Client: My starting design is a 92-residue minibinder against a DUF302 domain-containing protein from Alphaproteobacteria.

Target: MKLSILIRILVLIAATCSWETQAMAADGLITIKSSFGPEDTMKRLEAEVKAKGLTVFARVDHAAGAAAVGLPLRPTDLIIFGNAKGGTPLMQQAQTVGIDLPLKALVWQDEQGATWLSYNDPAYLAGRHGVGEPATAAVTAMTGALHAIATKATTP

Starting design: SHGIKIVHGENWIALEYPTKNPNLEDIMELLAKAFKDGWKERTKGEKEDMTPNVAVLIRRDKGLTVYSIFFDFKSKRIKDKALEWIKEVLAQ

Predicted structure:
């Protein structure tokens, strides 16, 4: 018996109230709770990025980097991905956007053991660099793609 | 309306509201009614799977925590029908 979309929405809304203290991240950061552990979330995330036809440019395992210098860090794993079709319209308006592209997402585990997926809001990045109306369609497409990838990576 | 901002793209809808929205319980009841029986009835007879993927997104904007209910639909056609329906529901 599959759960109705109604029950899933109600559970998600109720959980939102308990997440408020954990949403102390910087402006322009979008965060979603994962139903999976850090490794499985990243595996799903990479698979969804590839399924969308996007290129994975790099992975940065910050926890492994911390361990290599003898410092503790909970799972913190970055994936950098995108394509020129998505990013070029923004850089055509403001080349400095290139410091914030390609897009990236962070899978991380908090002190309570919960796994989170975080990424930059494309509208925030566009606003930061003064990217204007000619790139609105690209920003909207970027936003939808990120939300969809994040949703599929974090929910069964 | 209920203090909810509707944002959308080709295949998706996001309903955004502040963390301390005083209408949260009313919004939850409205959305529950819309997607329990209303959406099922509105999509009655459809051959496609009309069910979206749903997530709650947490965003911080100029010191304010903004929550979004994100709906990812299989096609623009389904999203357009859902957008019309959500607007009707929230106009109550």
């Amino acid at each position: 018996m599959k759960l109705s979309i109604l029950i899933r929405i109600l559970v998600l809304i109720a959980a939102t109230c308990s997440w408020e203290t954990q949403a102390m991240a910087a402006d322009g950061l979008i965060t979603i709770k994962s139903s999976f552990g850090p490794e499985d979330t990243m595996k799903r995330l990479e698979a969804e990025v590839k399924a969308k036809g996007l290129t994975v440019f790099a992975r940065v395992d910050h926890a492994a980097g911390a361990a290599a210098v003898g410092l503790p860090l909970r799972p913190t794993d970055l994936i950098i991905f995108g394509n020129a079709k998505g990013g070029t319209p923004l850089m055509q308006q403001a080349q400095t956007v290139g410091i914030d592209l390609p897009l990236k997402a962070l899978v991380w585990q908090d002190e309570q053991g919960a796994t989170w997926l975080s990424y930059n809001d494309p509208a925030y990045l566009a606003g930061r660099h003064g990217v204007g109306e000619p790139a609105t369609a690209a920003v909207t497409a970027m936003t939808g793609a990120l939300h969809a990838i994040a949703t599929k990576a974090t929910t069964p | 309306s209920h203090g909810i901002k509707i944002v959308h793209g080709e295949n998706w809808i996001a309903l955004e509201y502040p963390t301390k929205n005083p209408n949260l319980e009313d919004i939850m009841e409205l959305l529950a009614k819309a997607f329990k029986d209303g959406w099922k009835e509105r999509t009655k007879g459809e051959k496609e799977d009309m069910t979206p993927n749903v997530a709650v997104l947490i965003r911080r904007d100029k010191g304010l925590t903004v929550y979004s209910i994100f709906f990812d639909f299989k096609s623009k056609r389904i999203k357009d029908k859902a957008l019309e329906w959500i607007k009707e529901v929230l106009a109550q």

How does it sit?

Consultant: The binder's third strand runs along the target, with backbone hydrogen bonds from Ile58 to target Thr31 and from Arg60 to target Gly28. Binder Trp12, Ala55, Leu57 and Phe70 meet the target helix around His147, while the binder's first helix lies against the target's hydrophobic N-terminal helix. Every structure and binding effect here is a computed estimate, plausible perhaps, but unmeasured.

Client: What happens with Pro52 to Met and Gly63 to His in the binder?

Consultant: The pair is predicted to weaken binding. Both sit in loops: Pro52 has no steady contact, and the Gly63 backbone hydrogen-bonds to target Asp27. The variant cannot be placed reliably. Proline and glycine have unusual backbone preferences, so either substitution might reshape a loop. The starting design remains our template, the best design so far.

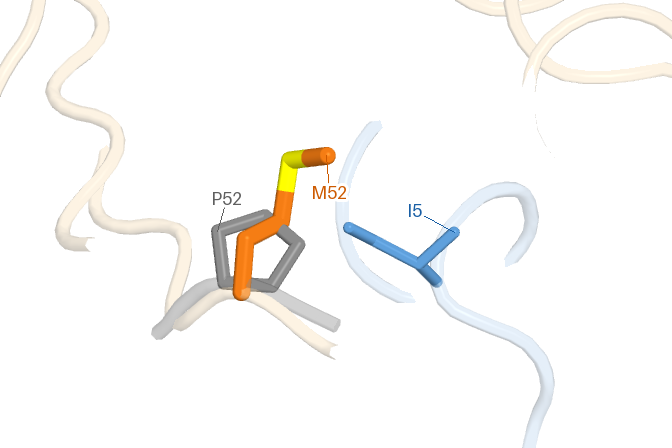
Pro52 to Met, overlaid on the earlier pose near target Ile5, with the old side chain gray, the new one orange and the target blue. Here and below, any dashes link polar atoms that lie close in one sampled model; some don't hold up in repeat predictions, and the text doesn't count them.

Client: And Tyr67 to Lys with Ile69 to Val?

Consultant: That is predicted to destabilize the complex. On the fourth strand, Tyr67 rests against target Thr16, while Ile69 has no consistent partner. No dependable arrangement emerges afterward. Trading an aromatic ring for a charge may cost packing, though the valine could also contribute.

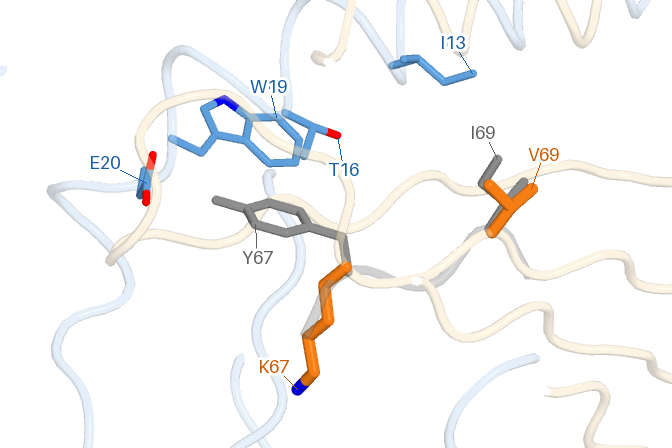
Tyr67 to Lys and Ile69 to Val, overlaid on the earlier pose with target Ile13, Thr16, Trp19 and Glu20.

Client: What about Arg60 to Tyr with Ile69 to Trp?

Consultant: Together they are predicted to diminish binding. Besides its backbone bond, Arg60 lies against target Asp27, where a positive side chain seems suitable. The variant's position is uncertain, so I cannot separate losing that charge from accommodating two bulky rings.

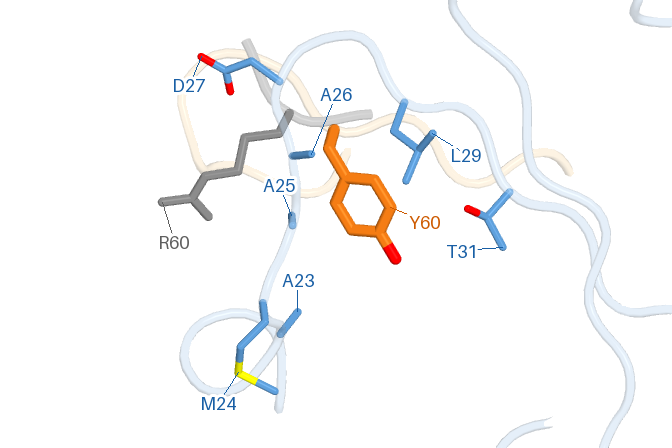
Arg60 to Tyr, with target residues including Ala25, Ala26 and Asp27.

Client: How does Ile58 to Val fare?

Consultant: It is predicted to be neutral. Valine keeps the contact with target Trp19 and the backbone bond to Thr31, and also meets target Met24. Both side chains are beta-branched and suit a strand, which probably makes them interchangeable here. The template keeps isoleucine.

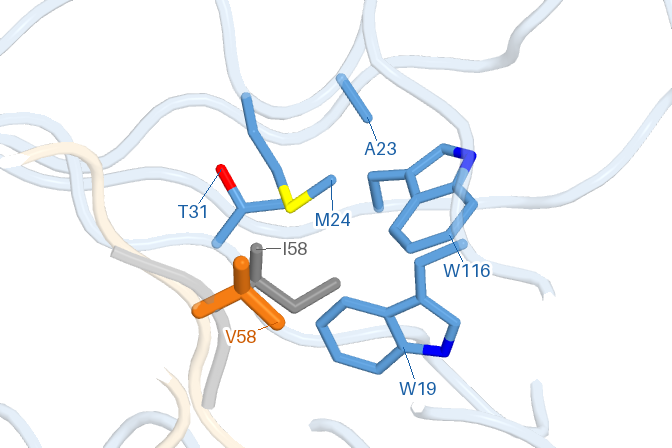
Ile58 to Val, with target residues including Trp19, Met24 and Thr31.

Client: And Ala55 to Leu?

Consultant: This substitution is predicted to be deleterious. Ala55, on the third strand, sits against target Thr151, and with leucine the binder finds no convincing placement. I infer that there is too little room for a large branched side chain.

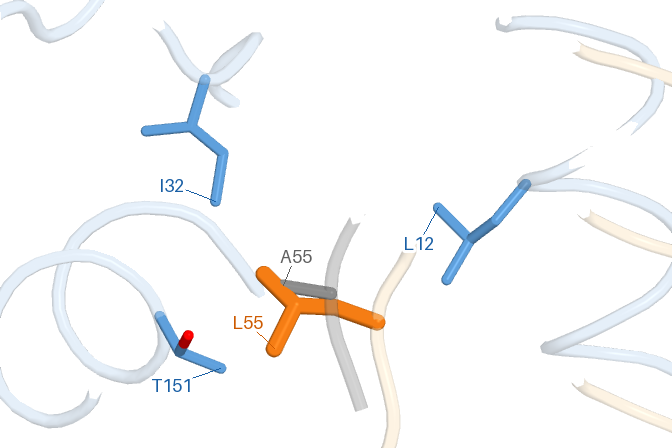
Ala55 to Leu, overlaid on the earlier pose with target Leu12, Ile32 and Thr151.

Client: What does Leu57 to Gln do?

Consultant: It is predicted to weaken binding. Leu57 touches both Ile32 on a target strand and His147 on a target helix. Glutamine's contacts are unresolved, but a polar amide would presumably pay to shed water in a spot that suits leucine's hydrocarbon.

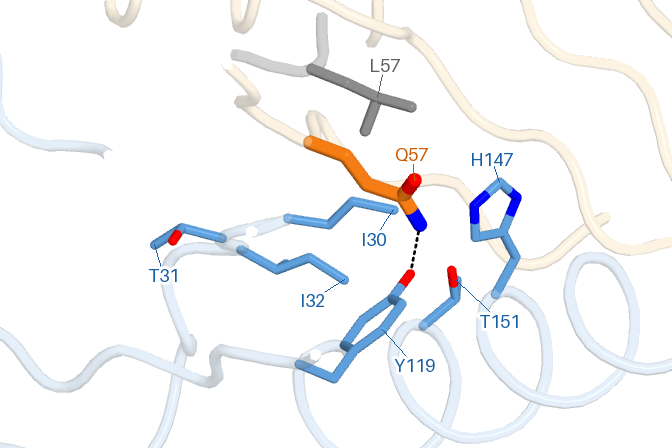
Leu57 to Gln, with target residues including Ile32, Tyr119 and His147.

Client: Suppose we combine Trp12 to Tyr and Tyr67 to Thr.

Consultant: The combination is predicted to destabilize the complex. Trp12, on the second strand, covers target Gly144, whose lack of a side chain lets a broad ring approach the helix. Tyr67 meets target Thr16. The variant has no trustworthy pose; both substitutions shrink a contacting side chain, and either could be responsible.

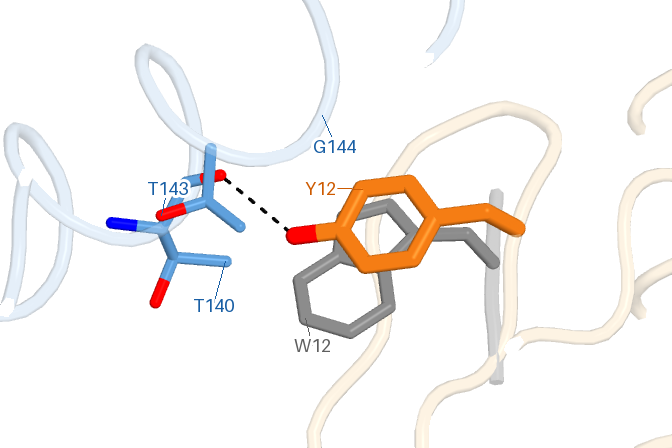
Trp12 to Tyr, with target Thr140, Thr143 and Gly144.

Client: What about Asp72 to Glu?

Consultant: That is predicted to strengthen binding greatly. Asp72, on the fourth strand, only grazes target Ala148 and Lys152. Glutamate forms salt bridges with target Lys52 and Lys152 and rests on Ala148, so its extra methylene apparently supplies the needed reach.

The whole binder also shifts. His2 now meets target Arg8 and Val11, and Leu24 meets target Ala14, while binder Ala32, Val54 and Val56 lose contacts with that same helix. This variant becomes the template.

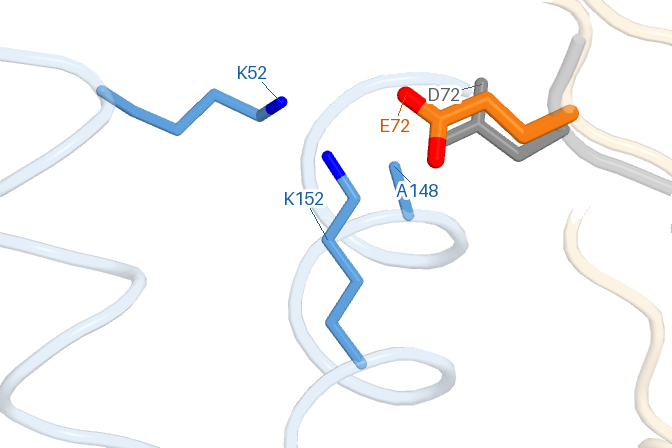
Asp72 to Glu, with the old binder overlaid on the new pose near target Lys52, Ala148 and Lys152.

Client: From there, what about His2 to Gly with Thr65 to Ile?

Consultant: They are predicted to diminish binding. Glycine gives up the contacts that the His2 loop makes with target Arg8 and Val11. On the fourth strand, Thr65 has no steady partner, and isoleucine merely brushes target Gln22, probably too little to compensate.

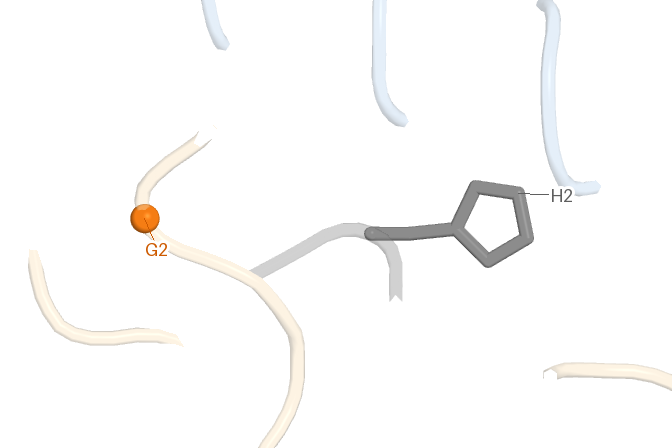
His2 to Gly, with the old binder overlaid on the new pose and no target residue near enough to draw.

Client: And His8 to Glu with Ala55 to Gly?

Consultant: This pair is predicted to boost binding. Position 8, on the first strand, skims target Thr140 before and after, and Gly55 has only glancing contact with target Ile32 and Thr151, where alanine packed against the latter.

The gains appear elsewhere: Trp12 reaches target Thr140, Glu25 meets target Lys33, and Asn53 hydrogen-bonds to the backbone of target Ala148, although Glu72 loses its bridge to target Lys152. Removing a methyl may let the strand settle, but neither substitution is isolated. Both enter the template.

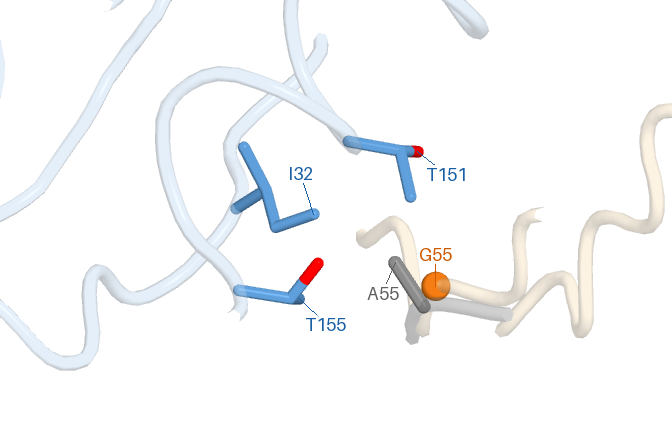
Ala55 to Gly, with target Ile32, Thr151 and Thr155.

Client: How about Leu57 to Lys and Arg59 to Leu?

Consultant: They are predicted to destabilize the complex severely. In the template, Leu57 lies against target Ile32 and His147, and Arg59 against target Ile30. No reliable pose remains. Burying a charge at 57 is a plausible cause, consistent with the glutamine result, but losing the arginine may matter too.

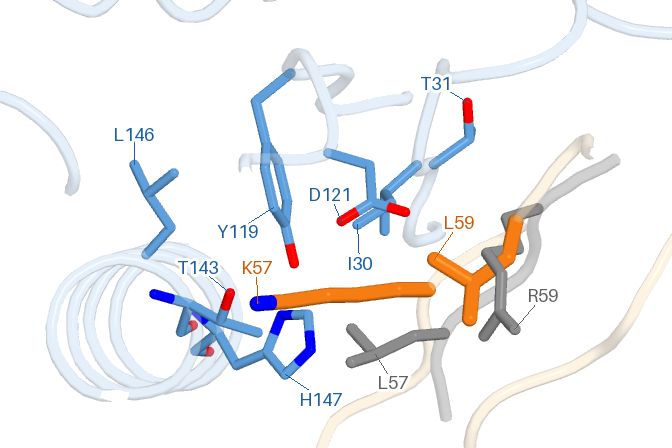
Leu57 to Lys and Arg59 to Leu, overlaid on the earlier pose with target residues including Ile30, Asp121 and His147.

Client: What comes of Glu25 to Leu with Ile27 to Leu?

Consultant: These are predicted to be beneficial. Both lie in the first helix and keep their partners: target Lys33 and Trp116 for position 25, target Leu10 and Ile13 for position 27. The contacts alone therefore do not explain the gain. Leucine might better suit the tryptophan ring and lysine's hydrocarbon stem, and it generally favors helices more than isoleucine does. The template takes both.

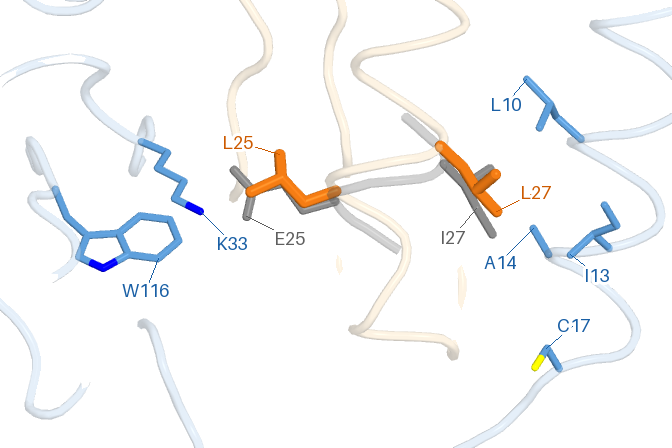
Glu25 to Leu and Ile27 to Leu, with target residues including Leu10, Ile13, Lys33 and Trp116.

Client: And Phe70 to Gln?

Consultant: It is predicted to weaken binding sharply. Phe70, on the fourth strand, covers target His147 and Ala148. Glutamine still touches His147 and even hydrogen-bonds to it, but lets go of Ala148. Trp12 also loses target Thr143 and Gly144, and Asn53 loses its bond to the target backbone, while Glu72 gains target Thr151. The ring seems to support packing along this helix in a way the new hydrogen bond cannot replace.

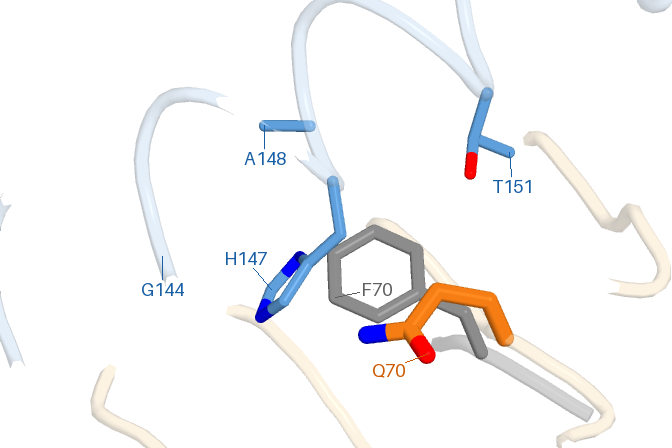
Phe70 to Gln, with target Gly144, His147, Ala148 and Thr151.

Client: What about Leu57 to Val with Glu72 to Arg?

Consultant: That variant is predicted to be strongly deleterious, and its placement is unclear. Valine may be too short to span target Ile32 and His147 as leucine does. Arginine replaces the salt-bridge partner of target Lys52 with a like charge. Either could account for the loss.

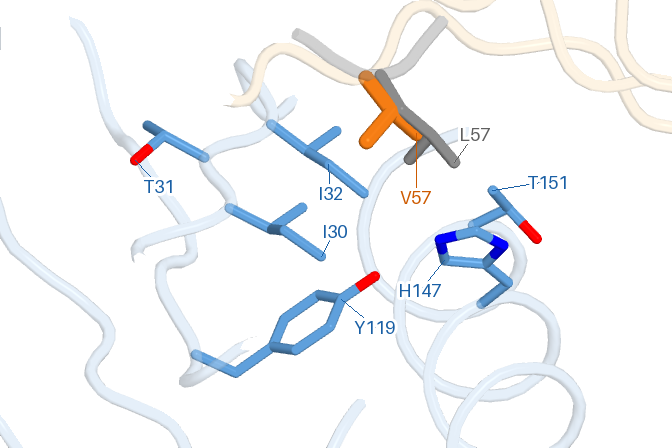
Leu57 to Val, with target residues including Ile32, Tyr119 and His147.

Client: And Arg59 to Pro with Phe70 to Tyr?

Consultant: These are predicted to diminish binding greatly. Arg59's contact with target Ile30 and Phe70's with target His147 and Ala148 cannot be followed into the variant, which has no credible pose. Proline lacks a backbone NH and may distort the strand that pairs with the target, while tyrosine adds a hydroxyl to accommodate. Their effects cannot be separated.

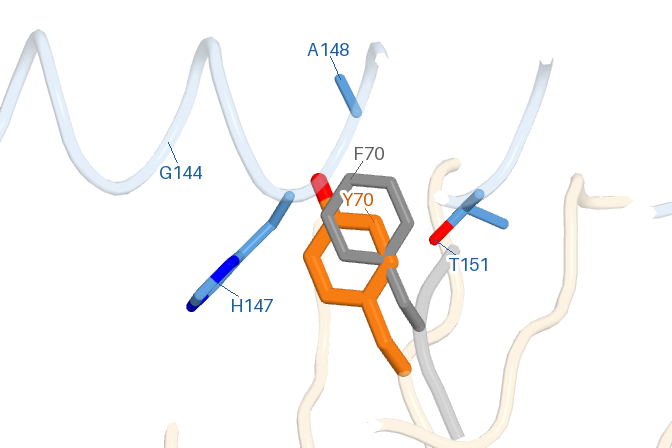
Phe70 to Tyr, with target Gly144, His147, Ala148 and Thr151.

Client: How do Thr19 to Tyr and Asn21 to Met fare?

Consultant: They are predicted to destabilize the complex. Position 19, on the second strand, swaps a faint contact with target Ala14 for one with Ser18. In the following loop, Asn21 touches target Cys17 and hydrogen-bonds to its backbone; methionine touches Ala14 and Cys17 without that bond. Binder Tyr17 also loses target Ala14. The added bulk apparently fails to repay these losses.

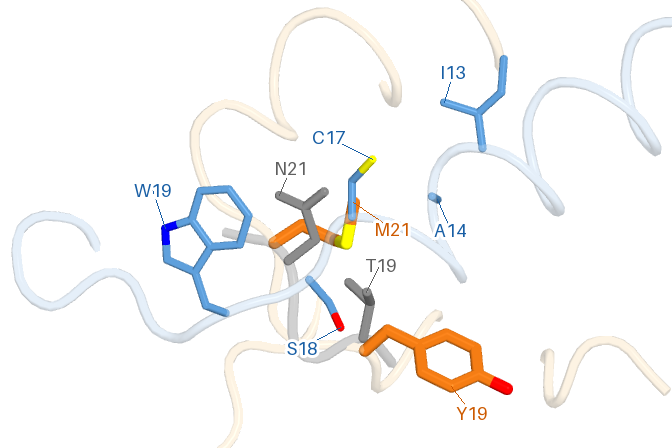
Thr19 to Tyr and Asn21 to Met, with target residues including Ala14, Cys17 and Ser18.

Client: What about His2 to Gly with Glu72 to Asp?

Consultant: The pair is predicted to weaken binding. His2 rests on target Ile7 and Arg8 in this template, whereas glycine hardly reaches target Val11. Aspartate keeps target Ala148 but loses the bridge to Lys52. Binder Trp12 and Asn53 also lose contacts, although Met28 and Leu31 gain some. This fits a need for reach at 72, but the glycine may share responsibility.

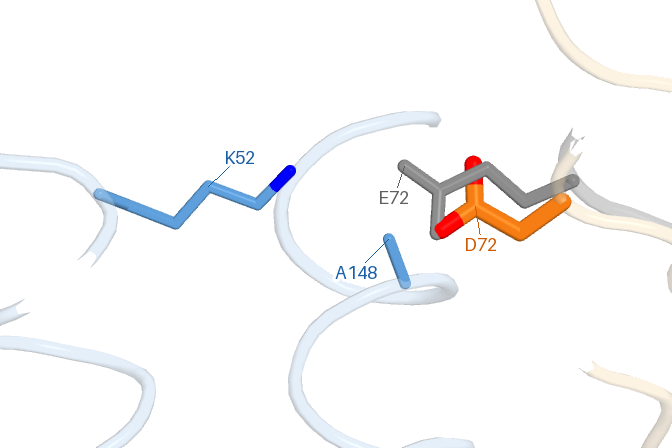
Glu72 to Asp, with target Lys52 and Ala148.

Client: Which design comes out best overall?

Consultant: The template carrying His8 to Glu, Glu25 to Leu, Ile27 to Leu, Ala55 to Gly and Asp72 to Glu. It is predicted to bind far more strongly than the starting design, and its interface is modelled with confidence.

Final design: SHGIKIVEGENWIALEYPTKNPNLLDLMELLAKAFKDGWKERTKGEKEDMTPNVGVLIRRDKGLTVYSIFFEFKSKRIKDKALEWIKEVLAQ

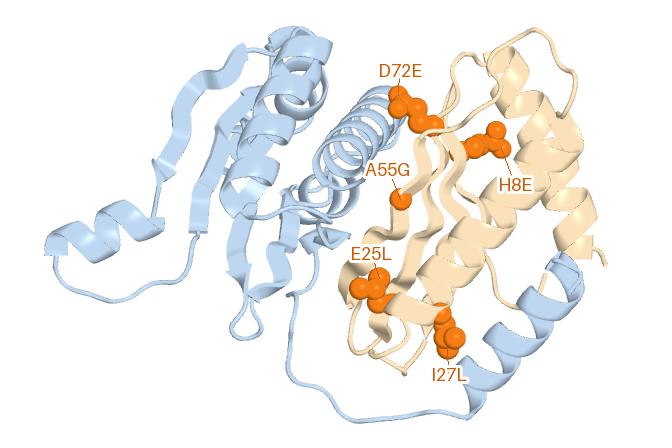
The whole final complex, with the target pale blue, the binder pale orange and side chains that differ from the start as orange spheres.

Client: So what does this target want from a binder?

Consultant: The predictions favor a strand paired with target Thr31 through binder position 58, where isoleucine or valine serves. Around the target's His147 helix, they favor hydrophobic cover from binder Leu57, Phe70 and probably Trp12, with a small residue at 55. Position 72 does best with glutamate, long enough to reach target Lys52; that is the clearest single gain.

Evidence from paired substitutions is less direct, but supports leucines at binder positions 25 and 27, His2 against the target's N-terminal helix, and Asn21 bonded to the backbone of target Cys17. The predictions argue against glutamine at 57 or 70 and bulk at 55. More tentatively, they discourage a charged or shorter side chain at 57, proline in the pairing strand and a positive charge at 72.